Student: The target is YukD, a type VII secretion system protein from Lewinellaceae, or possibly one domain of it: MSDFLNIVVRVMPGGEQLDVELPRFSTGQEILEGLLSENVAPRQTQQGEPLFYELISKTGNVRIEDHKTLHDLGIHDGETILLVPDLVAGSRIDR

The starting design is a 72-residue minibinder: MTREELIRVFETFEDMEALQRAADRYPSTEEFLELARQALRKYKREGRFEDYRILKEFLLEEFGPRVKNPRQ

Modelled complex:
Amino acid sequence: MSDFLNIVVRVMPGGEQLDVELPRFSTGQEILEGLLSENVAPRQTQQGEPLFYELISKTGNVRIEDHKTLHDLGIHDGETILLVPDLVAGSRIDR
Amino acid sequence: MTREELIRVFETFEDMEALQRAADRYPSTEEFLELARQALRKYKREGRFEDYRILKEFLLEEFGPRVKNPRQ
Repeated sequence: MSDFLNIVVRVMPGGEQLDVELPRFSTGQEILEGLLSENVAPRQTQQGEPLFYELISKTGNVRIEDHKTLHDLGIHDGETILLVPDLVAGSRIDR
Repeated sequence: MTREELIRVFETFEDMEALQRAADRYPSTEEFLELARQALRKYKREGRFEDYRILKEFLLEEFGPRVKNPRQ
């Protein structure tokens, strides 16, 4: 049995597509860490501020949670997953 | 290989080769990874940072994402 799924990762906002094998039983957090360790997207802005990402299943239109595996979520071979930057961290002013 | 034997491997391994042998012998990849996560949490709690780093690196190498098209 293959431990990997053939997945297209789309890196947002630019839309670049990568053909990857993603581990079926790794969690969303582990997959994010692994993708970023492969330098598929920047981890910092040009000013050095940290960038954070989330994974979104395009087919299911659901966030792949940090503690869920692709197997738990029923992600199938050949699906597209979006790597999306977190756009709102720190721009909010609470009064 | 039994669950208890795998737990002992995570407690006592010397290198990635020991981890590779365990991964090859353990019948359930899903359970292997669950027990590996438990070991990582324990290493962190106990300050076993080198063991944490070695196991984490092994998991990324053996079970991490693999980019098939480095460029086009």

Where do they meet?

Tutor: The binder's third helix lies against the target's Asp3 and Phe25, with salt bridges from binder Arg37 to target Glu30 and from binder Lys56, on the fourth helix, to target Glu33. A loop then leads into a strand that pairs with the target's strand at Asp19 and Glu21. All structures and binding effects here are computed predictions, and none is a measurement.

Student: What does R37W do?

Tutor: Predicted binding is much weaker. Binder Arg37 hydrogen-bonds to the target's Phe25 backbone as well as pairing with Glu30, and the mutant has no reliable bound structure. Bulky, uncharged tryptophan probably cannot take over those polar roles.

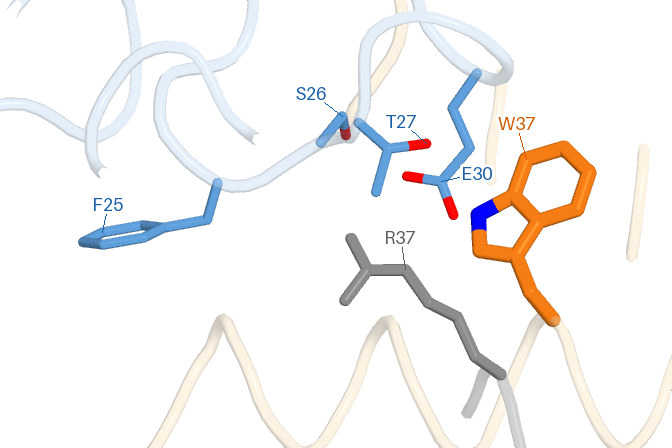
R37W near target Phe25, Thr27 and Glu30, with the old side chain gray, the new one orange and target residues blue. These views use one predicted model apiece and draw its polar contacts as dashes; a bond that most other predictions lack is treated as absent in the text.

Student: And F10L?

Tutor: Predicted binding is essentially unchanged. Neither residue at this first-helix position keeps contact with the target, so we stay with the starting design.

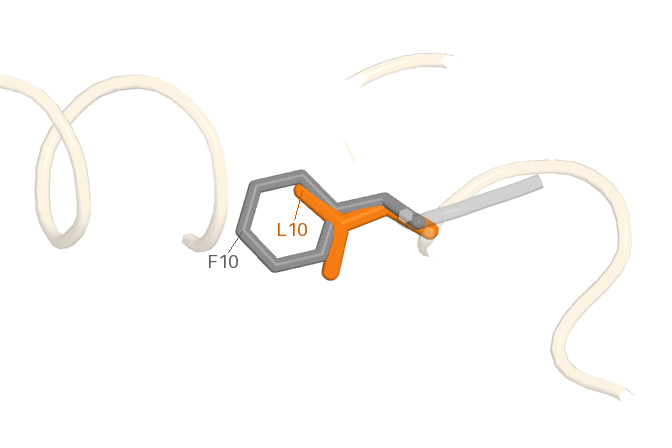
F10L, with no target residue near enough to draw.

Student: What about F63W?

Tutor: It is predicted to boost binding. In the binder's loop, Phe63 makes a backbone hydrogen bond to target Ser26. Trp63 instead hydrogen-bonds to Asp3 and rests against Phe4. Its larger ring offers both a packing surface and an NH donor, which plausibly suits this aromatic and acidic patch. This mutant becomes the current lead.

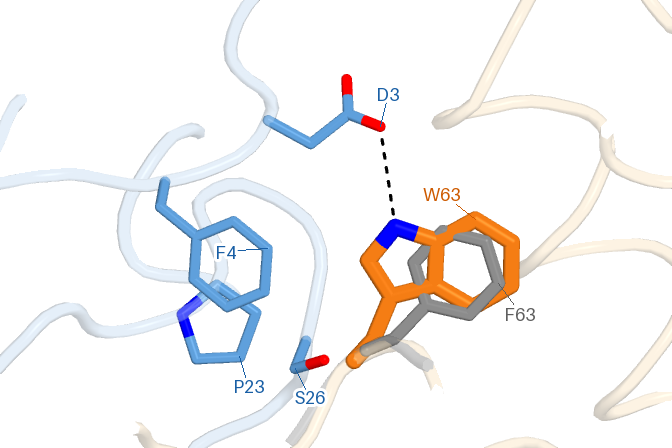
F63W beside target Asp3, Phe4, Pro23 and Ser26.

Student: How does D51S/W63F compare?

Tutor: Predicted binding is weaker. Binder position 51, in the fourth helix, has no lasting target contact either way. Phe63 gives up Asp3 and Phe4 for Ser26, and binder Arg71 loses its salt bridge to target Glu16. The previous mutant points to the reversal at 63, though D51S may contribute. Trp63 stays.

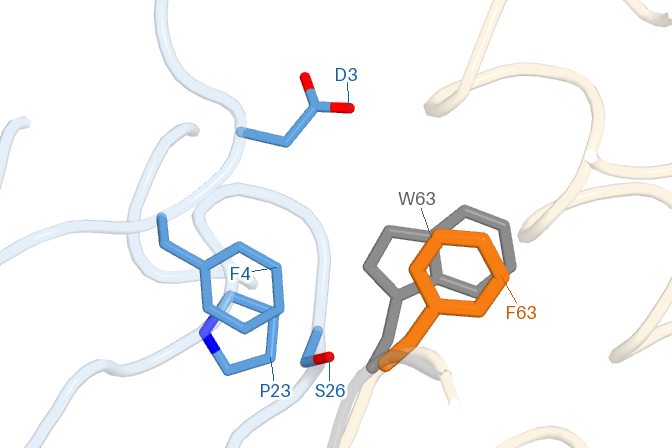
W63F beside target Asp3, Phe4, Pro23 and Ser26.

Student: What happens with K68I?

Tutor: It is predicted to diminish binding sharply. Lys68, on the binder's strand, hydrogen-bonds to target Asn6, pairs with the Asp19 backbone and lies against Asp19 and Glu21. Isoleucine removes the charge and the side-chain donor, but with no dependable model of the complex, the cause is uncertain.

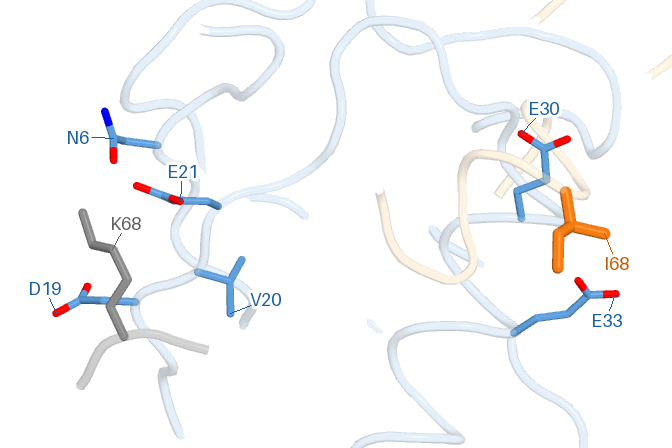
K68I overlaid on the earlier pose, near target Asn6, Asp19, Val20 and Glu21.

Student: And T12S?

Tutor: Predicted binding holds about level. This first-helix position has no consistent target contact with or without threonine's methyl group, and the current lead stands.

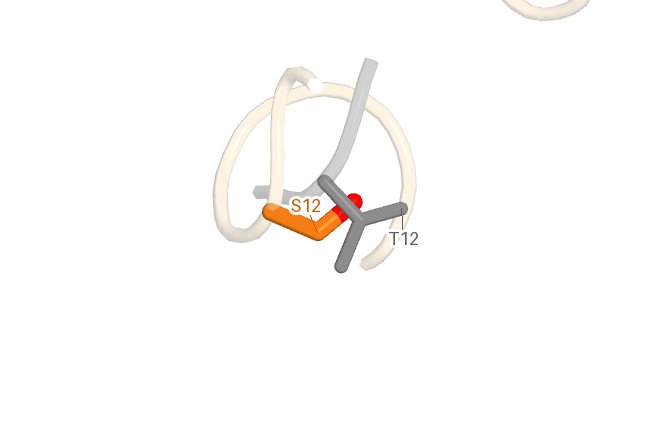
T12S, with no target residue within drawing range.

Student: What about G64E?

Tutor: Predicted binding is far weaker, and no convincing complex emerges. Gly64 in the binder's loop only grazes target Phe4, Glu21 and Pro23. Glutamate may crowd that space, bring unwelcome charge to an acidic surface, or resist a bend that glycine allows.

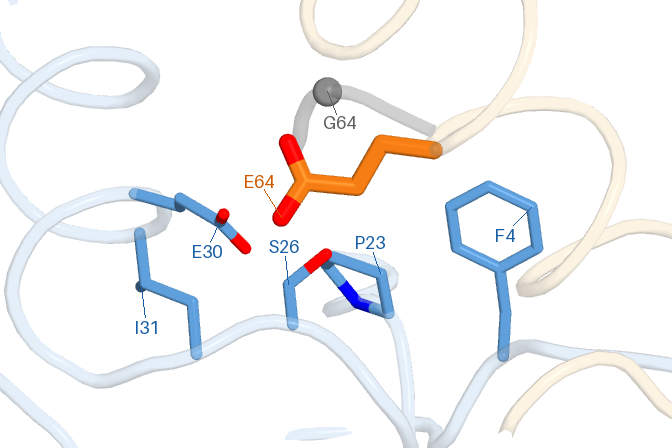
G64E overlaid on the earlier pose, near target Phe4, Pro23, Ser26 and Glu30.

Student: How does K68I/P70R/R71H fare?

Tutor: Predicted binding is stronger, making this the current lead. Binder Ile68 loses target Asn6 but keeps the backbone pairing with Asp19 and adds packing on Val20. Where Pro70 only brushes Gln17 and Leu18, Arg70 lies against Leu18 and forms a salt bridge with Glu16. His71 gives up Arg71's bridge to Glu16, but pairs with the Gln17 backbone, hydrogen-bonds to Asp19 and packs on both.

Removing proline may let the strand pairing extend, though no single change can take the credit. Since K68I alone is predicted to diminish binding, its effect seems to depend on its neighbours.

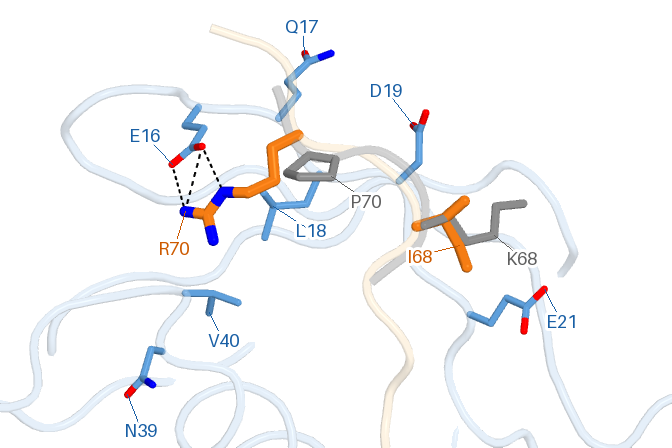
K68I and P70R along target Glu16, Gln17, Leu18, Asp19 and Glu21.

Student: What does R37M/N69V do?

Tutor: It is predicted to diminish binding greatly, leaving no trustworthy bound structure. Binder Arg37, which now also touches target Thr27, becomes a methionine unable to make its polar bonds. On the strand, Asn69, which packs and pairs with target Asp19, becomes a nonpolar valine. R37W casts suspicion on losing arginine, but the two changes are not separated.

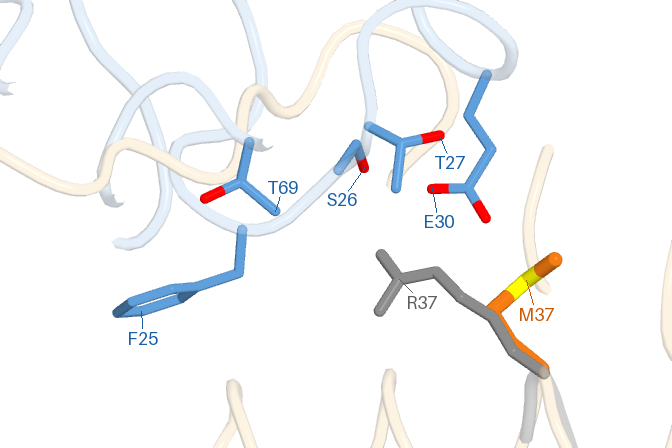
R37M overlaid on the earlier pose, near target Phe25, Thr27 and Glu30.

Student: And N69Q?

Tutor: Predicted binding hardly moves. Binder Gln69 loses the packing on target Asp19 but retains the backbone hydrogen bond, suggesting that the pairing matters more. The current lead keeps Asn69.

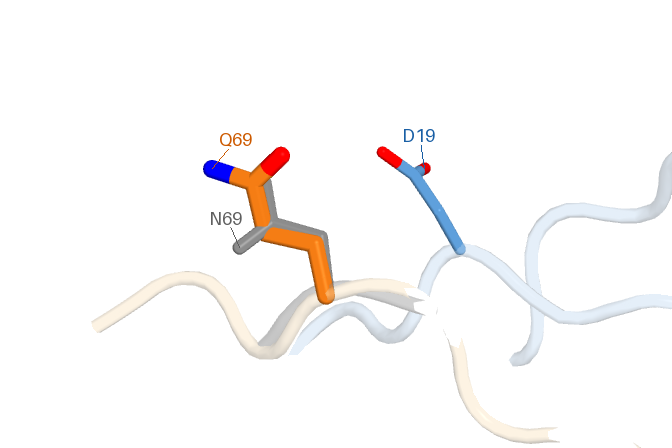
N69Q beside target Asp19.

Student: What about T29S/L60A?

Tutor: This pair is predicted to boost binding and becomes the current lead. In the binder's third helix, Ser29 keeps threonine's hydrogen bond to target Asp3 and its contact with Phe25, but no longer packs on Asp3. In the fourth, Leu60 skims target Gly34 and Ser37, while Ala60 makes no regular contact. Binder Trp63 gains packing on target Pro23. Smaller side chains may let the loop settle better, but neither change is tested alone.

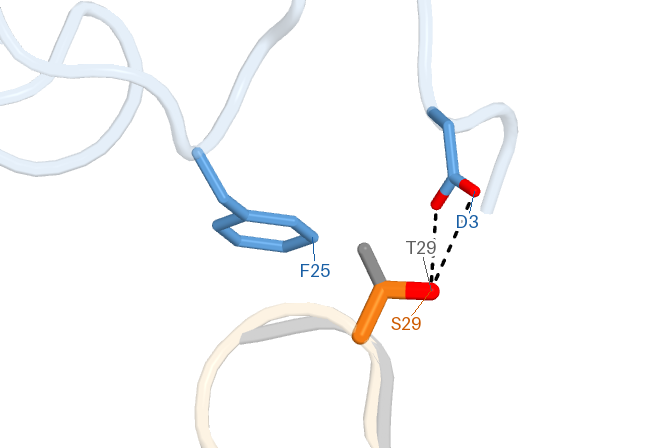
T29S beside target Asp3 and Phe25.

Student: How about V67Y/I68K?

Tutor: Predicted binding is much weaker. Binder Tyr67 adds target Leu35 and Val40 to valine's contacts with Val20 and Glu38, while Lys68 regains Asn6 and loses Val20. Elsewhere, binder Arg37 leaves target Thr27, Trp63 loses its hydrogen bond to Asp3, and Arg66 its salt bridge to Glu21. The bulky tyrosine may shift the binder, gaining local contacts at a wider cost, though its effect is not isolated.

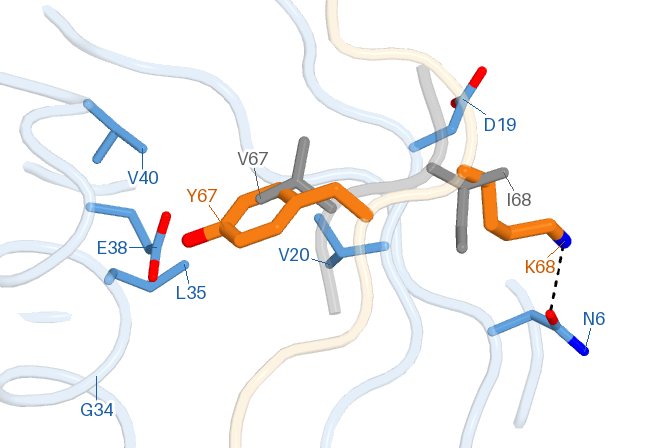
V67Y/I68K near target Asn6, Asp19, Val20, Leu35, Glu38 and Val40.

Student: And W63F/H71R?

Tutor: These changes are predicted to diminish binding steeply. Binder Phe63 trades target Asp3, Phe4 and Pro23 for the backbone bond to Ser26. Arg71 keeps the Gln17 contacts and replaces histidine's hydrogen bond and packing at Asp19 with a salt bridge. Losing tryptophan probably explains part of the drop, and the new bridge does not offset it.

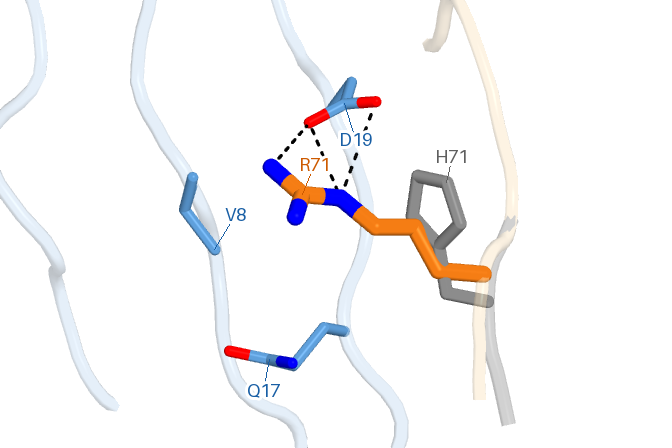
H71R near target Val8, Gln17 and Asp19.

Student: What does R37Q do?

Tutor: Predicted binding is weaker. Binder Gln37 still touches target Thr27 and hydrogen-bonds to Glu30, but the salt bridge and the bond to Phe25's backbone are gone. A shorter, neutral polar side chain seems to do only part of arginine's job.

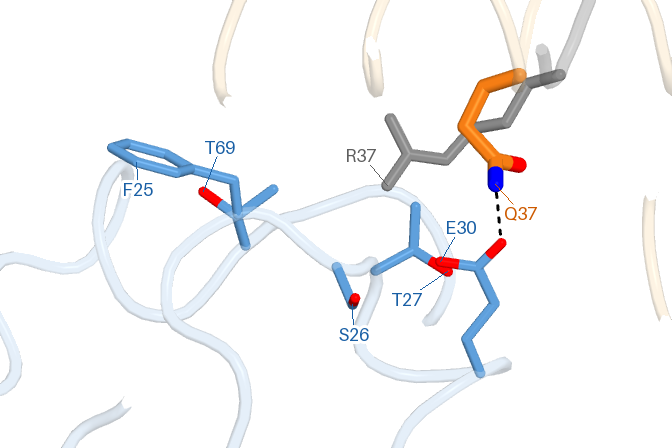
R37Q near target Phe25, Thr27 and Glu30.

Student: What about R70F?

Tutor: Predicted binding falls a long way, with no credible complex. In the current lead, binder Arg70 packs on target Leu18, without the earlier Glu16 bridge. That contact alone does not explain the result, but a flexible, positive side chain may suit the acidic surroundings better than a rigid ring.

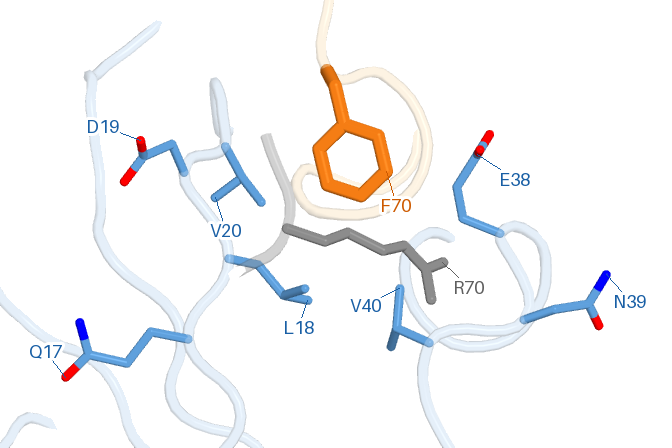
R70F overlaid on the earlier pose, near target Gln17, Leu18, Glu38 and Val40.

Student: And E30K/K56R?

Tutor: The pair is predicted to diminish binding. Binder Lys30 still packs on target Phe25 and removes Glu30's like-charge approach to target Asp72. Binder Arg56 keeps the salt bridge to target Glu33. The contacts look no worse, so they leave this outcome unexplained.

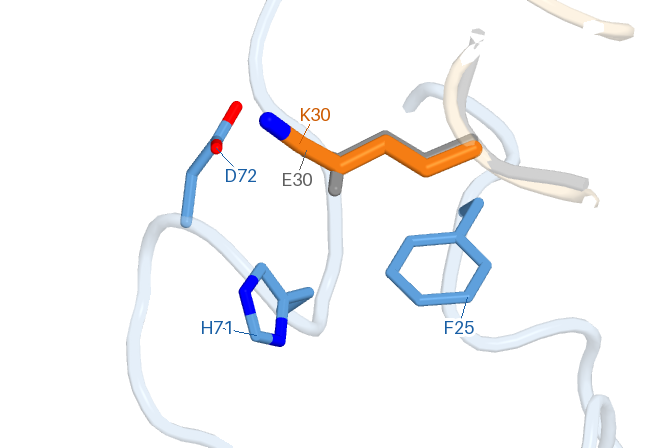
E30K near target Phe25, His71 and Asp72.

Student: Which design comes out best?

Tutor: The current lead, carrying T29S/L60A/F63W/K68I/P70R/R71H. Its modelled interface is confident, and its predicted binding is far stronger than the starting design's: MTREELIRVFETFEDMEALQRAADRYPSSEEFLELARQALRKYKREGRFEDYRILKEFLAEEWGPRVINRHQ

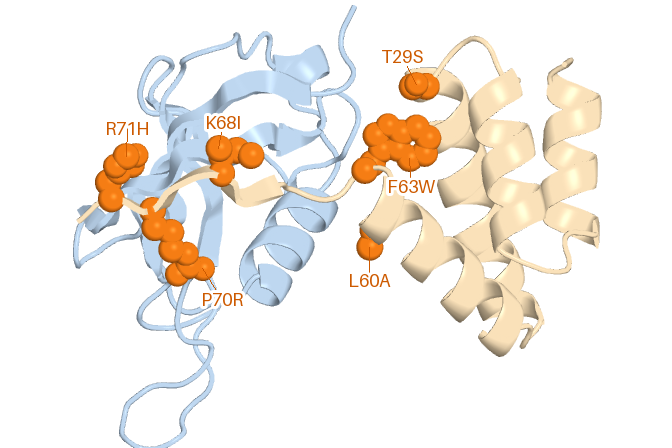
The final complex, with the target pale blue, the binder pale orange and side chains that differ from the start as orange spheres.

Student: So what does this target want from a binder?

Tutor: The predictions favor a helix, loop and strand working together. On the helix, binder Ser29, Glu30 and Leu33 cover target Phe25, and position 37 prefers a long, positive arginine that reaches both Phe25's backbone and target Glu30. Binder Lys56 supplies a positive partner for target Glu33. The loop favors tryptophan at 63 for target Asp3, Phe4 and Pro23, glycine over glutamate at 64, and retains Pro65 against target Leu22, Gly34 and Leu35.

The favored strand pairs with the target's backbone from Gln17 to Glu21. It has Arg66 to meet target Glu21, compact hydrophobic Val67 and Ile68 against target Val20, and polar asparagine or glutamine at 69, with Ile68 favored only alongside Arg70 and His71. The predictions argue against replacing Arg37, returning to phenylalanine at 63, putting phenylalanine at 70, or combining tyrosine at 67 with lysine at 68.